The surface this binder covers is formed by two helical stretches and the long loop between them, and it mixes hydrophobic side chains with polar and charged ones. It belongs to a MADF domain-containing protein from the firefly Photinus pyralis.

Target sequence: MAVKRWTEAQTLKFVELYEDAECLWNFRHALYKNKDARDTASRNLINQMNLPNFDNNDLKNKIKNIRSTYVQEVNKIKRAIKSGMSPDESYVSHLPWFNTAHRFLKEVVNTREHFSNHKSVSECKRGKRKSKC

The starting design is an 85-residue helical minibinder: SLLEVMERYLEEIEKSGNKKLTRNFKRYKDFVKRKKEKGESFSKKEAKRLYSFMQILQIFFESRGNEEAARHFARYADKLLELIQ

Backbone model:
């Protein structure tokens, strides 16, 4: 079942709850790979949204939509910076939840790109001499 | 204040070599200064434009590794968003 269009207030509430569910987005979180913790966090988030017929599949789809929309917005801003066009001329987008999402999703986007490029570096023992993790 | 933060980071903006960003930064800084001197509030249109520019500055300074500047501009973006609704 497709998620019905949300109000901006509902979307902001969702992003705030998603930020609080750290094991669902922070790969550095101790419980990130813990299925029971993730299932519990998902259930809590769904319950707190208190929406009819909003299930785990809808949650997964909404997370994807939020992340995709966030990435698109960041890319628009970066293009505006690089092209030298002022925000008055080319960029007029106001996502009320952008800064809430940016607080934690910027690390996810950078981390995905970083890990995709740096997986072999970690395995090549760069941290062996200096890392104290 | 926003004016003090903008004055503090003007030199780094200038050193970036991005001439259009530098021009717009100075325009917005002068605008903010004028509003403060006159004791005027931002209109919704003014707040929307300033908010968009704060987002640009936030992302710009993050890309340069200046997290302190980025946090300042993110904070002011949040305050401006309250004025927009």
């Amino acid at each position: 079942m497709a998620v019905k269009r949300w109000t901006e207030a509902q979307t902001l509430k969702f992003v705030e709850l998603y930020e609080d569910a750290e094991c669902l987005w922070n790969f550095r979180h101790a419980l990130y790979k813990n299925k029971d913790a993730r299932d519990t966090a998902s259930r809590n988030l769904i319950n707190q949204m208190n929406l009819p017929n909003f299930d785990n599949n809808d949650l997964k789809n909404k997370i994807k939509n939020i992340r995709s929309t966030y990435v698109q917005e960041v890319n628009k801003i970066k293009r505006a910076i690089k092209s030298g066009m002022s925000p008055d001329e080319s960029y007029v987008s106001h996502l009320p939840w952008f800064n809430t999402a940016h607080r934690f999703l910027k690390e996810v986007v950078n981390t995905r790109e970083h890990f995709s490029n740096h997986k072999s570096v970690s395995e090549c023992k760069r941290g062996k001499r200096k890392s104290k993790c | 204040s926003l004016l003090e933060v903008m004055e503090r980071y003007l030199e780094e903006i200038e050193k970036s070599g991005n001439k259009k960003l530098t021009r717009n930064f100075k325009r917005y800084k002068d605008f903010v200064k004028r509003k403060k001197e006159k004791g005027e509030s931002f209109s919704k249109k003014e707040a929307k434009r300033l908010y968009s520019f704060m987002q640009i500055l936030q992302i710009f300074f993050e890309s340069r590794g200046n997290e302190e500047a980025a946090r300042h501009f993110a904070r002011y973006a949040d305050k401006l968003l309250e004025l927009i609704q």

Every structure here is a prediction, and every change in binding is a computer model's judgment of that structure, with nothing measured. Each round makes a few swaps in the template, the best design so far. Swapped residues are always the binder's, and the partners they touch are the target's.

What happens with R49->Q/S52->G/E62->M? R49 grazes the target's D88, S52 rests on Y91 and hydrogen-bonds to H94, and E62 lies against H102, hydrogen-bonding to it and forming a salt bridge with K106. Predicted affinity is far lower, and no reliable pose emerges. Glycine tends to loosen a helix and methionine cannot pair with a lysine's charge, so either could be responsible.

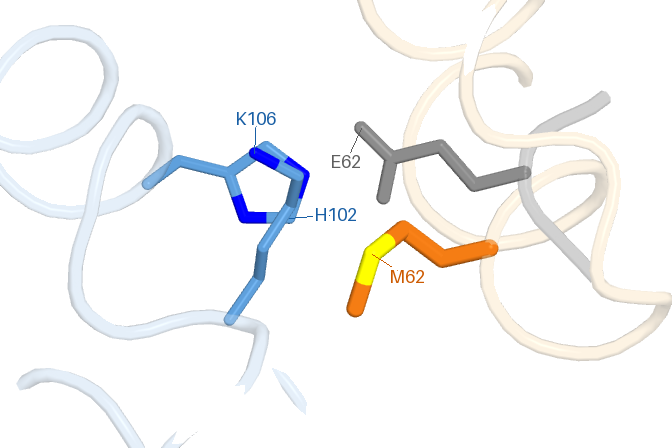
E62->M beside the target's H102 and K106, with the old side chain in gray, the new one in orange and target residues in blue. In every panel, a dashed line is a polar contact in that particular model; the text follows the consensus of the predictions, so the two can differ.

How about Q58->S/I59->Q/E62->Y? Q58 only brushes the target's N99 and H102, I59 nestles among I77, K78, I81, F98 and H102, and E62 holds H102 and K106. This variant ranks far lower and cannot be placed with confidence. Putting an amide in a largely greasy patch while removing the neighboring salt bridge is probably costly.

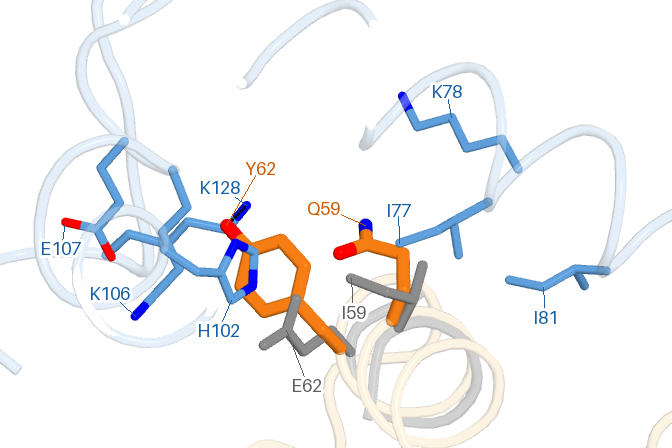
I59->Q/E62->Y with the target's I77, K78, I81, H102 and K106.

What should we expect of K20->I/K48->I/I56->V? K20 leans on the target's G84, K48 on H94, and I56 on I81 and P87. The variant underperforms in silico. Both new isoleucines keep the lysines' partners, while V56 touches I81 and M85 in place of I81 and P87. Valine may fill the space less well, though the lost charges could also matter.

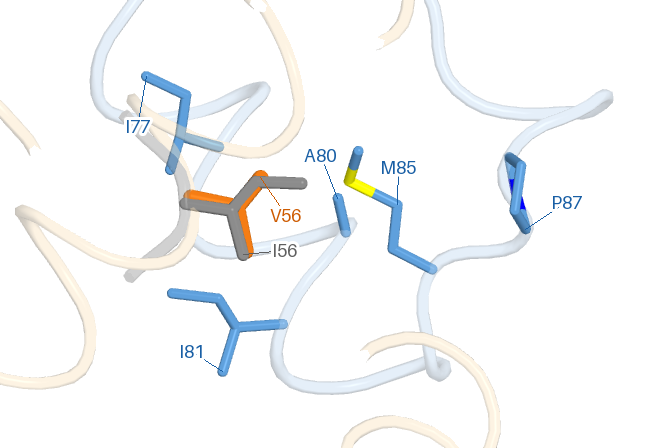
I56->V among the target's I77, A80, I81, M85 and P87.

Where does Y51->N/I56->L/F60->I take us? Y51 skims the target's S93, L95 and F98, I56 covers I81 and P87, and F60 also presses on I81. By the model, this design is much less likely to bind, and it has no dependable pose. Losing two aromatic rings together may leave too little bulk against the target.

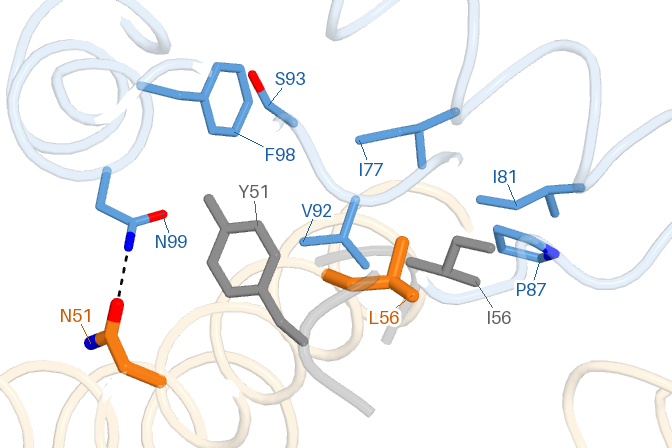
I56->L/Y51->N with the target's I77, I81, P87, S93 and F98.

And K20->E/N24->Q/A74->G? K20 and N24 sit on the target's loop at G84 and S86, and the backbone of A74 hydrogen-bonds to N99. These swaps are expected to reduce affinity. E20 still meets G84, but Q24 barely reaches the loop and G74 barely reaches N99, suggesting a looser hold at both places.

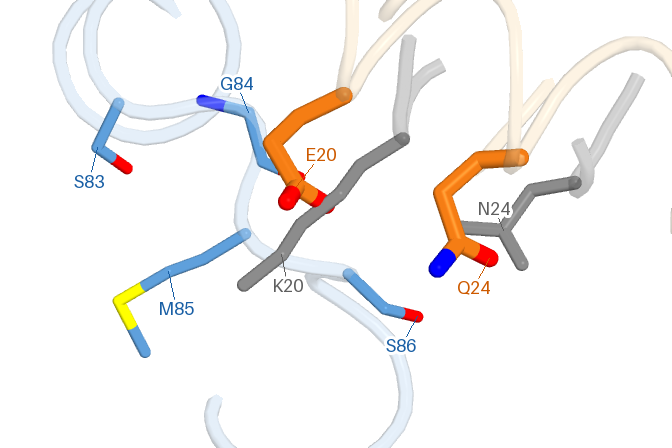
K20->E/N24->Q along the target's S83, G84, M85 and S86.

What does E7->R/I56->M do? E7 has no lasting contact with the target, and I56 lies on I81 and P87. The ranking is essentially unchanged. R7 stays out of the interface, and M56 rests on A80 and I81. The binder's N24 gains a hydrogen bond to the backbone of G84 while A74 loses its bond to N99, so gains and losses may cancel.

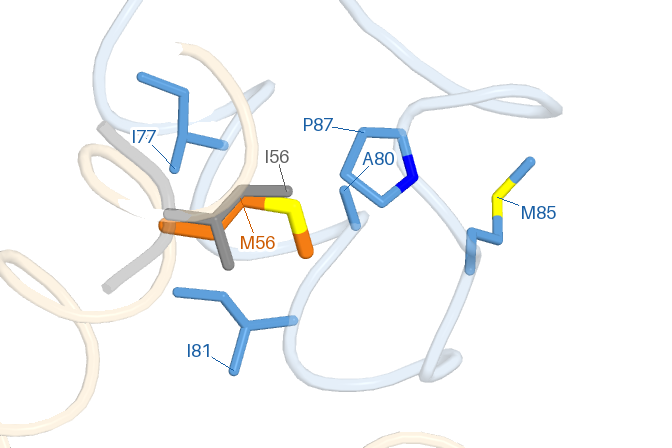
I56->M with the target's I77, A80, I81, M85 and P87.

How does I56->L/A74->S/L83->I compare? I56 again starts on the target's I81 and P87, A74 bonds to N99 through its backbone, and L83 makes no steady contact. Predicted affinity is about level, so the starting design remains the template. L56 touches I77 and I81, S74 adds a side-chain bond to N99, and the binder's N24 bonds to S86. Leucine is evidently tolerable here, which points to the other swaps in Y51->N/I56->L/F60->I.

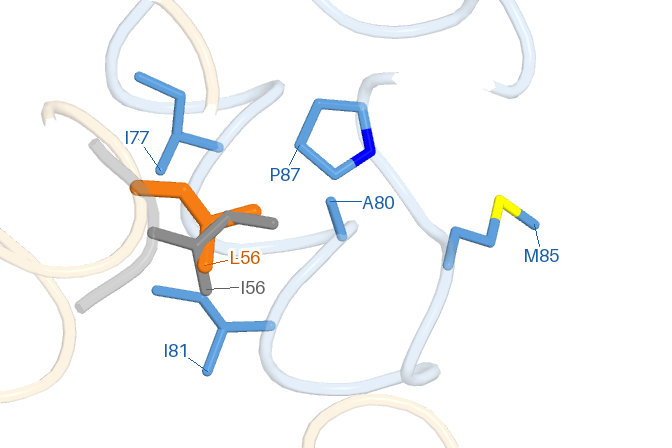
I56->L with the target's I77, A80, I81, M85 and P87.

What follows from Y28->F/E62->A? Y28 is at the fringe of the target's P87 and D88, while E62 engages H102 and K106. The variant ranks much lower, with no trustworthy pose. Y28 gives up only a marginal hydroxyl, so the missing carboxylate at 62 is the likelier cause.

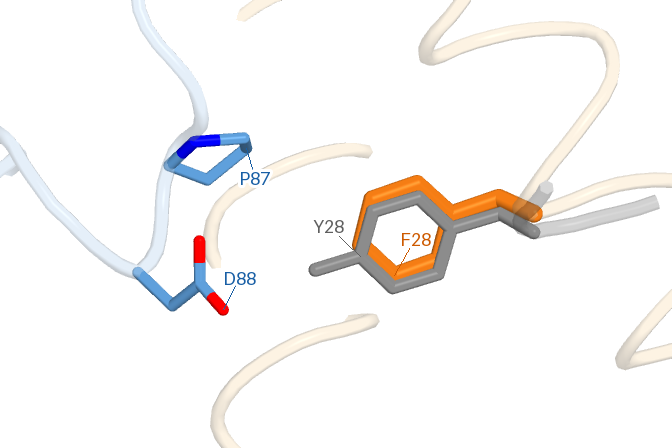
Y28->F near the target's P87 and D88.

What would you predict for Y28->R/Y51->F/I56->W? Y28 lightly touches the target's P87 and D88, Y51 grazes S93, L95 and F98, and I56 sits on I81 and P87. The model finds this design less likely to bind. R28 forms a salt bridge with D88, F51 meets N99, and W56 keeps the old partners and bonds to S90. But the binder shifts, perhaps to accommodate tryptophan, losing the bonds from N18 to the target's I81 and from A74 to N99. New contacts need not make up for displaced ones.

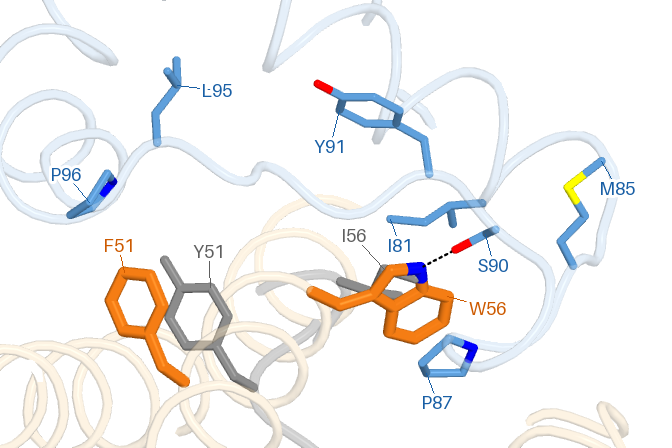
I56->W/Y51->F with the target's I81, P87, S90, Y91, L95 and P96.

How does Y51->F/E62->D/L81->I fare? Y51 hovers by the target's S93, L95 and F98, E62 binds H102 and K106, and the binder's L81 lies on P96. It ranks lower. F51 settles on H94, and the new isoleucine scarcely touches P96. D62 keeps the hydrogen bond and salt bridge but no longer packs on H102. Keeping the charge may be why this loss is milder than with uncharged replacements.

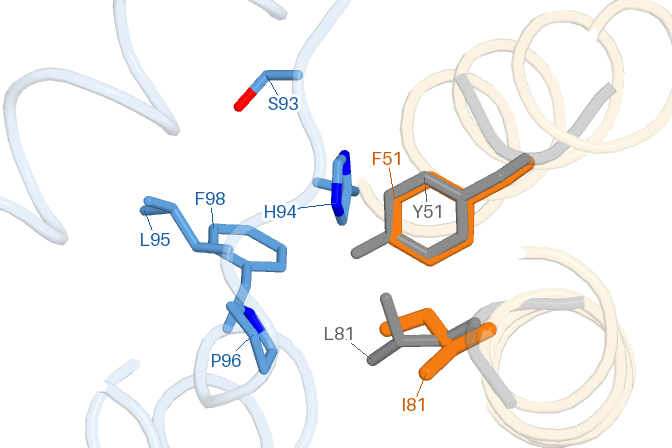
Y51->F/L81->I by the target's S93, H94, L95, P96 and F98.

What about N18->V/Y51->W/Q58->N? N18 hydrogen-bonds to the backbone of the target's I81, Y51 brushes S93, L95 and F98, and Q58 brushes N99 and H102. Predicted affinity is lower. W51 spreads over S93, L95 and P96, and N58 stays peripheral. Valine's side chain cannot hydrogen-bond, and that loss at 18 may outweigh the added packing.

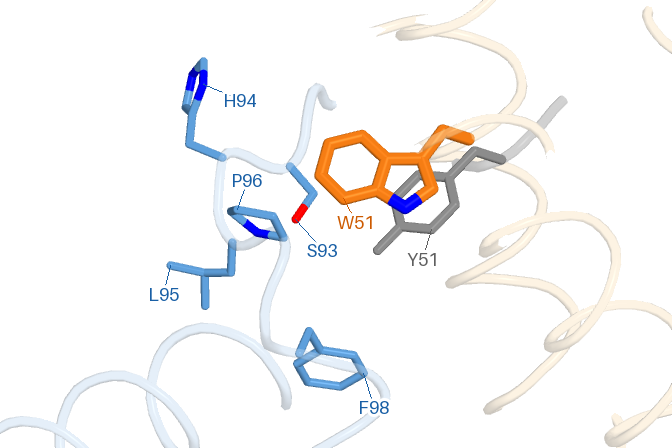
Y51->W with the target's S93, H94, L95, P96 and F98.

How is N24->L/I56->M/A74->S received? N24 rests on the target's S86, I56 on I81 and P87, and A74 bonds to N99. This design outperforms the template in silico and replaces it. L24 stays on S86, M56 spans I77, A80, I81 and P87, and S74 has no steady contact. The binder's K20 also reaches S83, and Q55 bonds to N99. Flexible methionine seems to suit this hydrophobic patch, but M56 and S74 each appeared earlier without a gain, so L24 or the combination may matter.

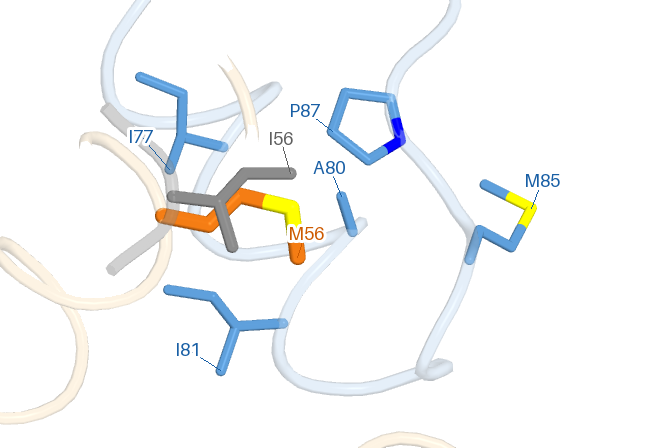
I56->M among the target's I77, A80, I81, M85 and P87.

On this template, what does K20->E/Q55->R/I59->K bring? K20 touches the target's S83 and G84, Q55 lies on F98 and bonds to N99, and I59 sits among I77, K78, I81, F98 and H102. The swaps are expected to reduce affinity sharply, and the pose becomes uncertain. Two positive charges at the hydrophobic center would probably be hard to bury, especially near the target's K78.

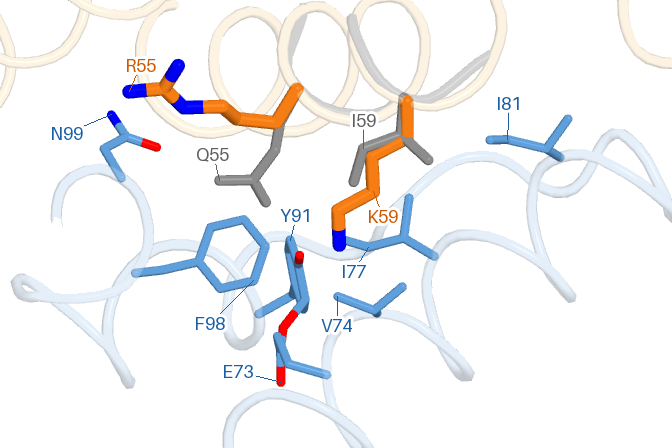
I59->K/Q55->R laid onto the template's pose, with the target's I77, I81, Y91, F98 and N99.

And K20->R/E62->M? K20 rests against the target's S83 and G84, and E62 pairs with H102 and K106. By the model, binding is far less likely, and no convincing pose is found. Since arginine preserves the charge at 20, suspicion again falls on removing the acid at 62.

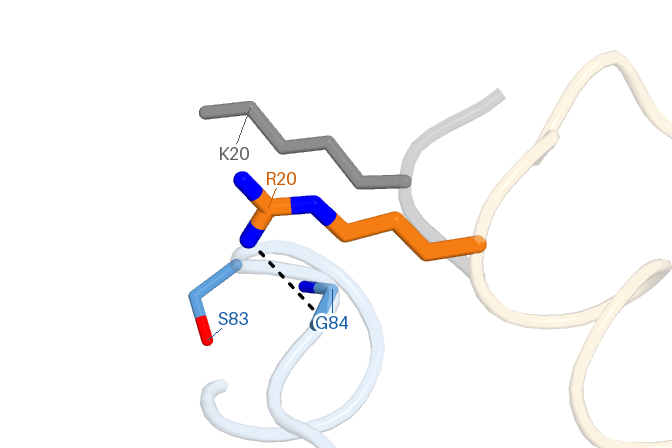
K20->R next to the target's S83 and G84.

What comes of K20->E/E62->D, starting from those same contacts? The variant ranks lower. E20 touches only the target's G84, and D62 keeps its polar links to H102 and K106 without packing on the histidine. The binder's R49 gains a salt bridge with D88, and Q58 takes over from Q55 in bonding to N99. Aspartate may be a little short, though the charge reversal at 20 could share the blame.

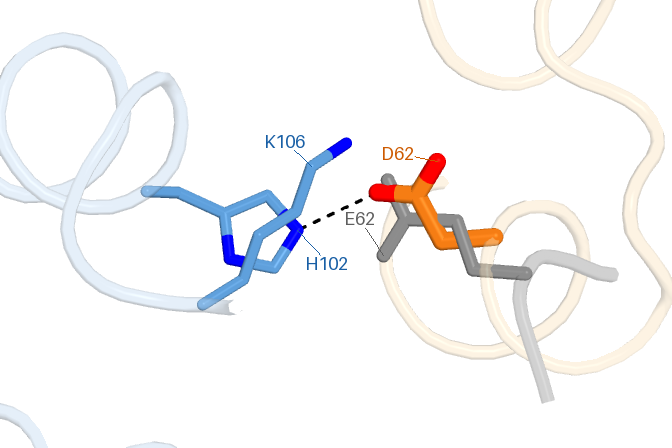
E62->D facing the target's H102 and K106.

Where would you place N18->E/L24->Q/Q55->W? N18 bonds to the backbone of the target's I81, L24 lies on S86, and Q55 meets F98 and N99. It underperforms badly in silico, despite many new contacts. E18 forms a salt bridge with K82 and touches F115, Q24 hydrogen-bonds along G84, M85 and S86, and W55 covers F98, N99 and H102. Meanwhile the binder's I59 loses the target's I81, and its D78 loses N99. The bulky tryptophan may be prying the center apart.

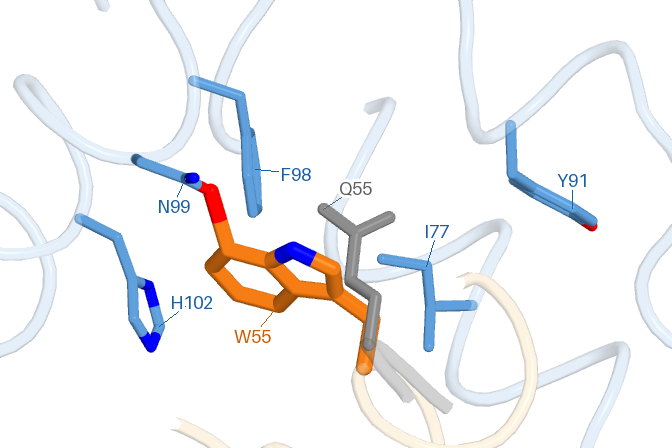
Q55->W with the target's I77, Y91, F98, N99 and H102.

What is the effect of Q55->L/L81->V? Q55 lies on the target's F98 and bonds to N99, while the binder's L81 now only grazes N99. Predicted affinity is higher, and this becomes the template. L55 packs against I77, F98 and N99, and V81 against P96. The binder's Y51 and S52 bond to the backbones of L95 and S93, and S74 bonds to N99. A medium-sized hydrophobic residue at 55 plausibly lets the surfaces settle together, although V81 may contribute too.

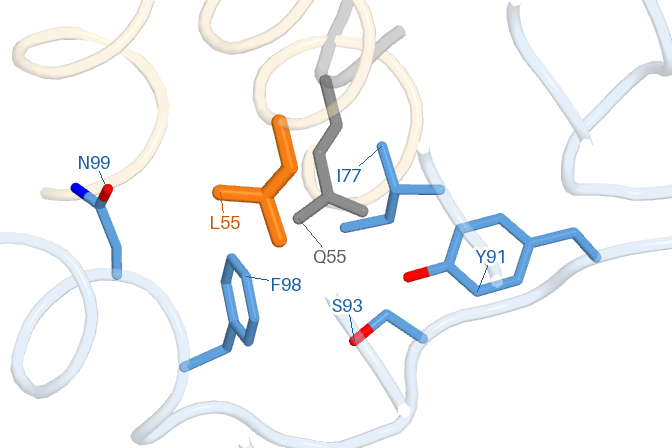
Q55->L with the target's I77, Y91, S93, F98 and N99.

How does the model judge L24->S/L55->D/M56->L? L24 sits on the target's S86, L55 on I77, F98 and N99, and M56 on I77, A80, I81 and P87. The variant ranks far lower and lacks a credible pose. Leucine at 56 was tolerated once before, so the stronger suspect is aspartate's charge against I77 and F98, perhaps compounded by the smaller side chain at 24.

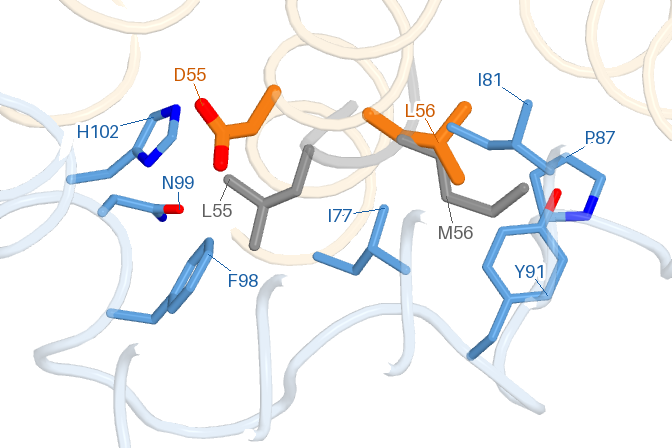
M56->L/L55->D with the target's I77, I81, P87, F98 and N99.

What do you make of Q58->I/L80->F/I84->A? Q58 is at the edge of the target's N99 and H102, and the binder's L80 and I84 have no steady partners across the interface. These swaps are expected to enhance affinity, and they are kept. I58 remains marginal, and F80 and A84 make no lasting contact, so the contacts do not explain the gain. A change in the binder's own helix packing is one possibility.

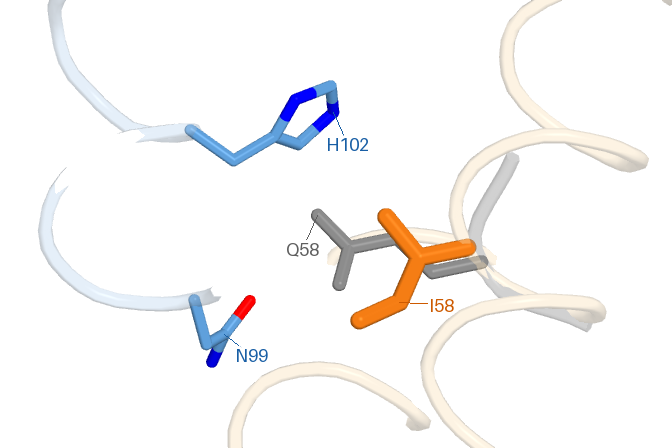
Q58->I near the target's N99 and H102.

That design is the best overall. It carries N24->L/Q55->L/I56->M/Q58->I/A74->S/L80->F/L81->V/I84->A and ranks far higher than the start, with a confidently predicted interface.

Final sequence: SLLEVMERYLEEIEKSGNKKLTRLFKRYKDFVKRKKEKGESFSKKEAKRLYSFMLMLIIFFESRGNEEAARHFSRYADKFVELAQ

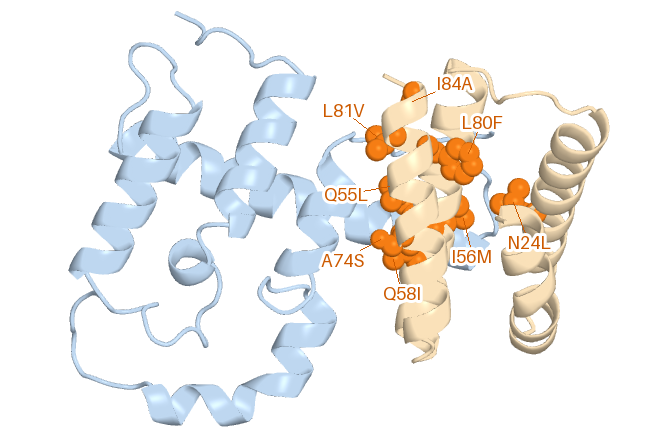
The final complex, with the target in pale blue, the binder in pale orange and side chains that differ from the start as orange spheres.

So what does this target want? Although no swap was tested alone, the predictions favor a hydrophobic center on the binder's third helix: L55, M56, I59 and F60 covering the target's I77, A80, I81, P87 and F98. Beside it they favor glutamate at 62, reaching the target's H102 and K106. Designs with aspartate there rank lower, and all those without an acid rank far lower.

Around that center, the favored design hydrogen-bonds to the target's backbone through N18, Y51 and S52, and to N99 through S74 and D78. Its R49 and D78 form salt bridges with the target's D88 and R103, while its K20, L24 and V81 rest on G84, S86 and P96. The predictions argue against charge at 55 or 59, a polar residue at 59, tryptophan at 55 or 56, and glycine at 52 or 74. They also discourage trading away N18, K20 or Y51, or adding contacts at the rim that unseat the center.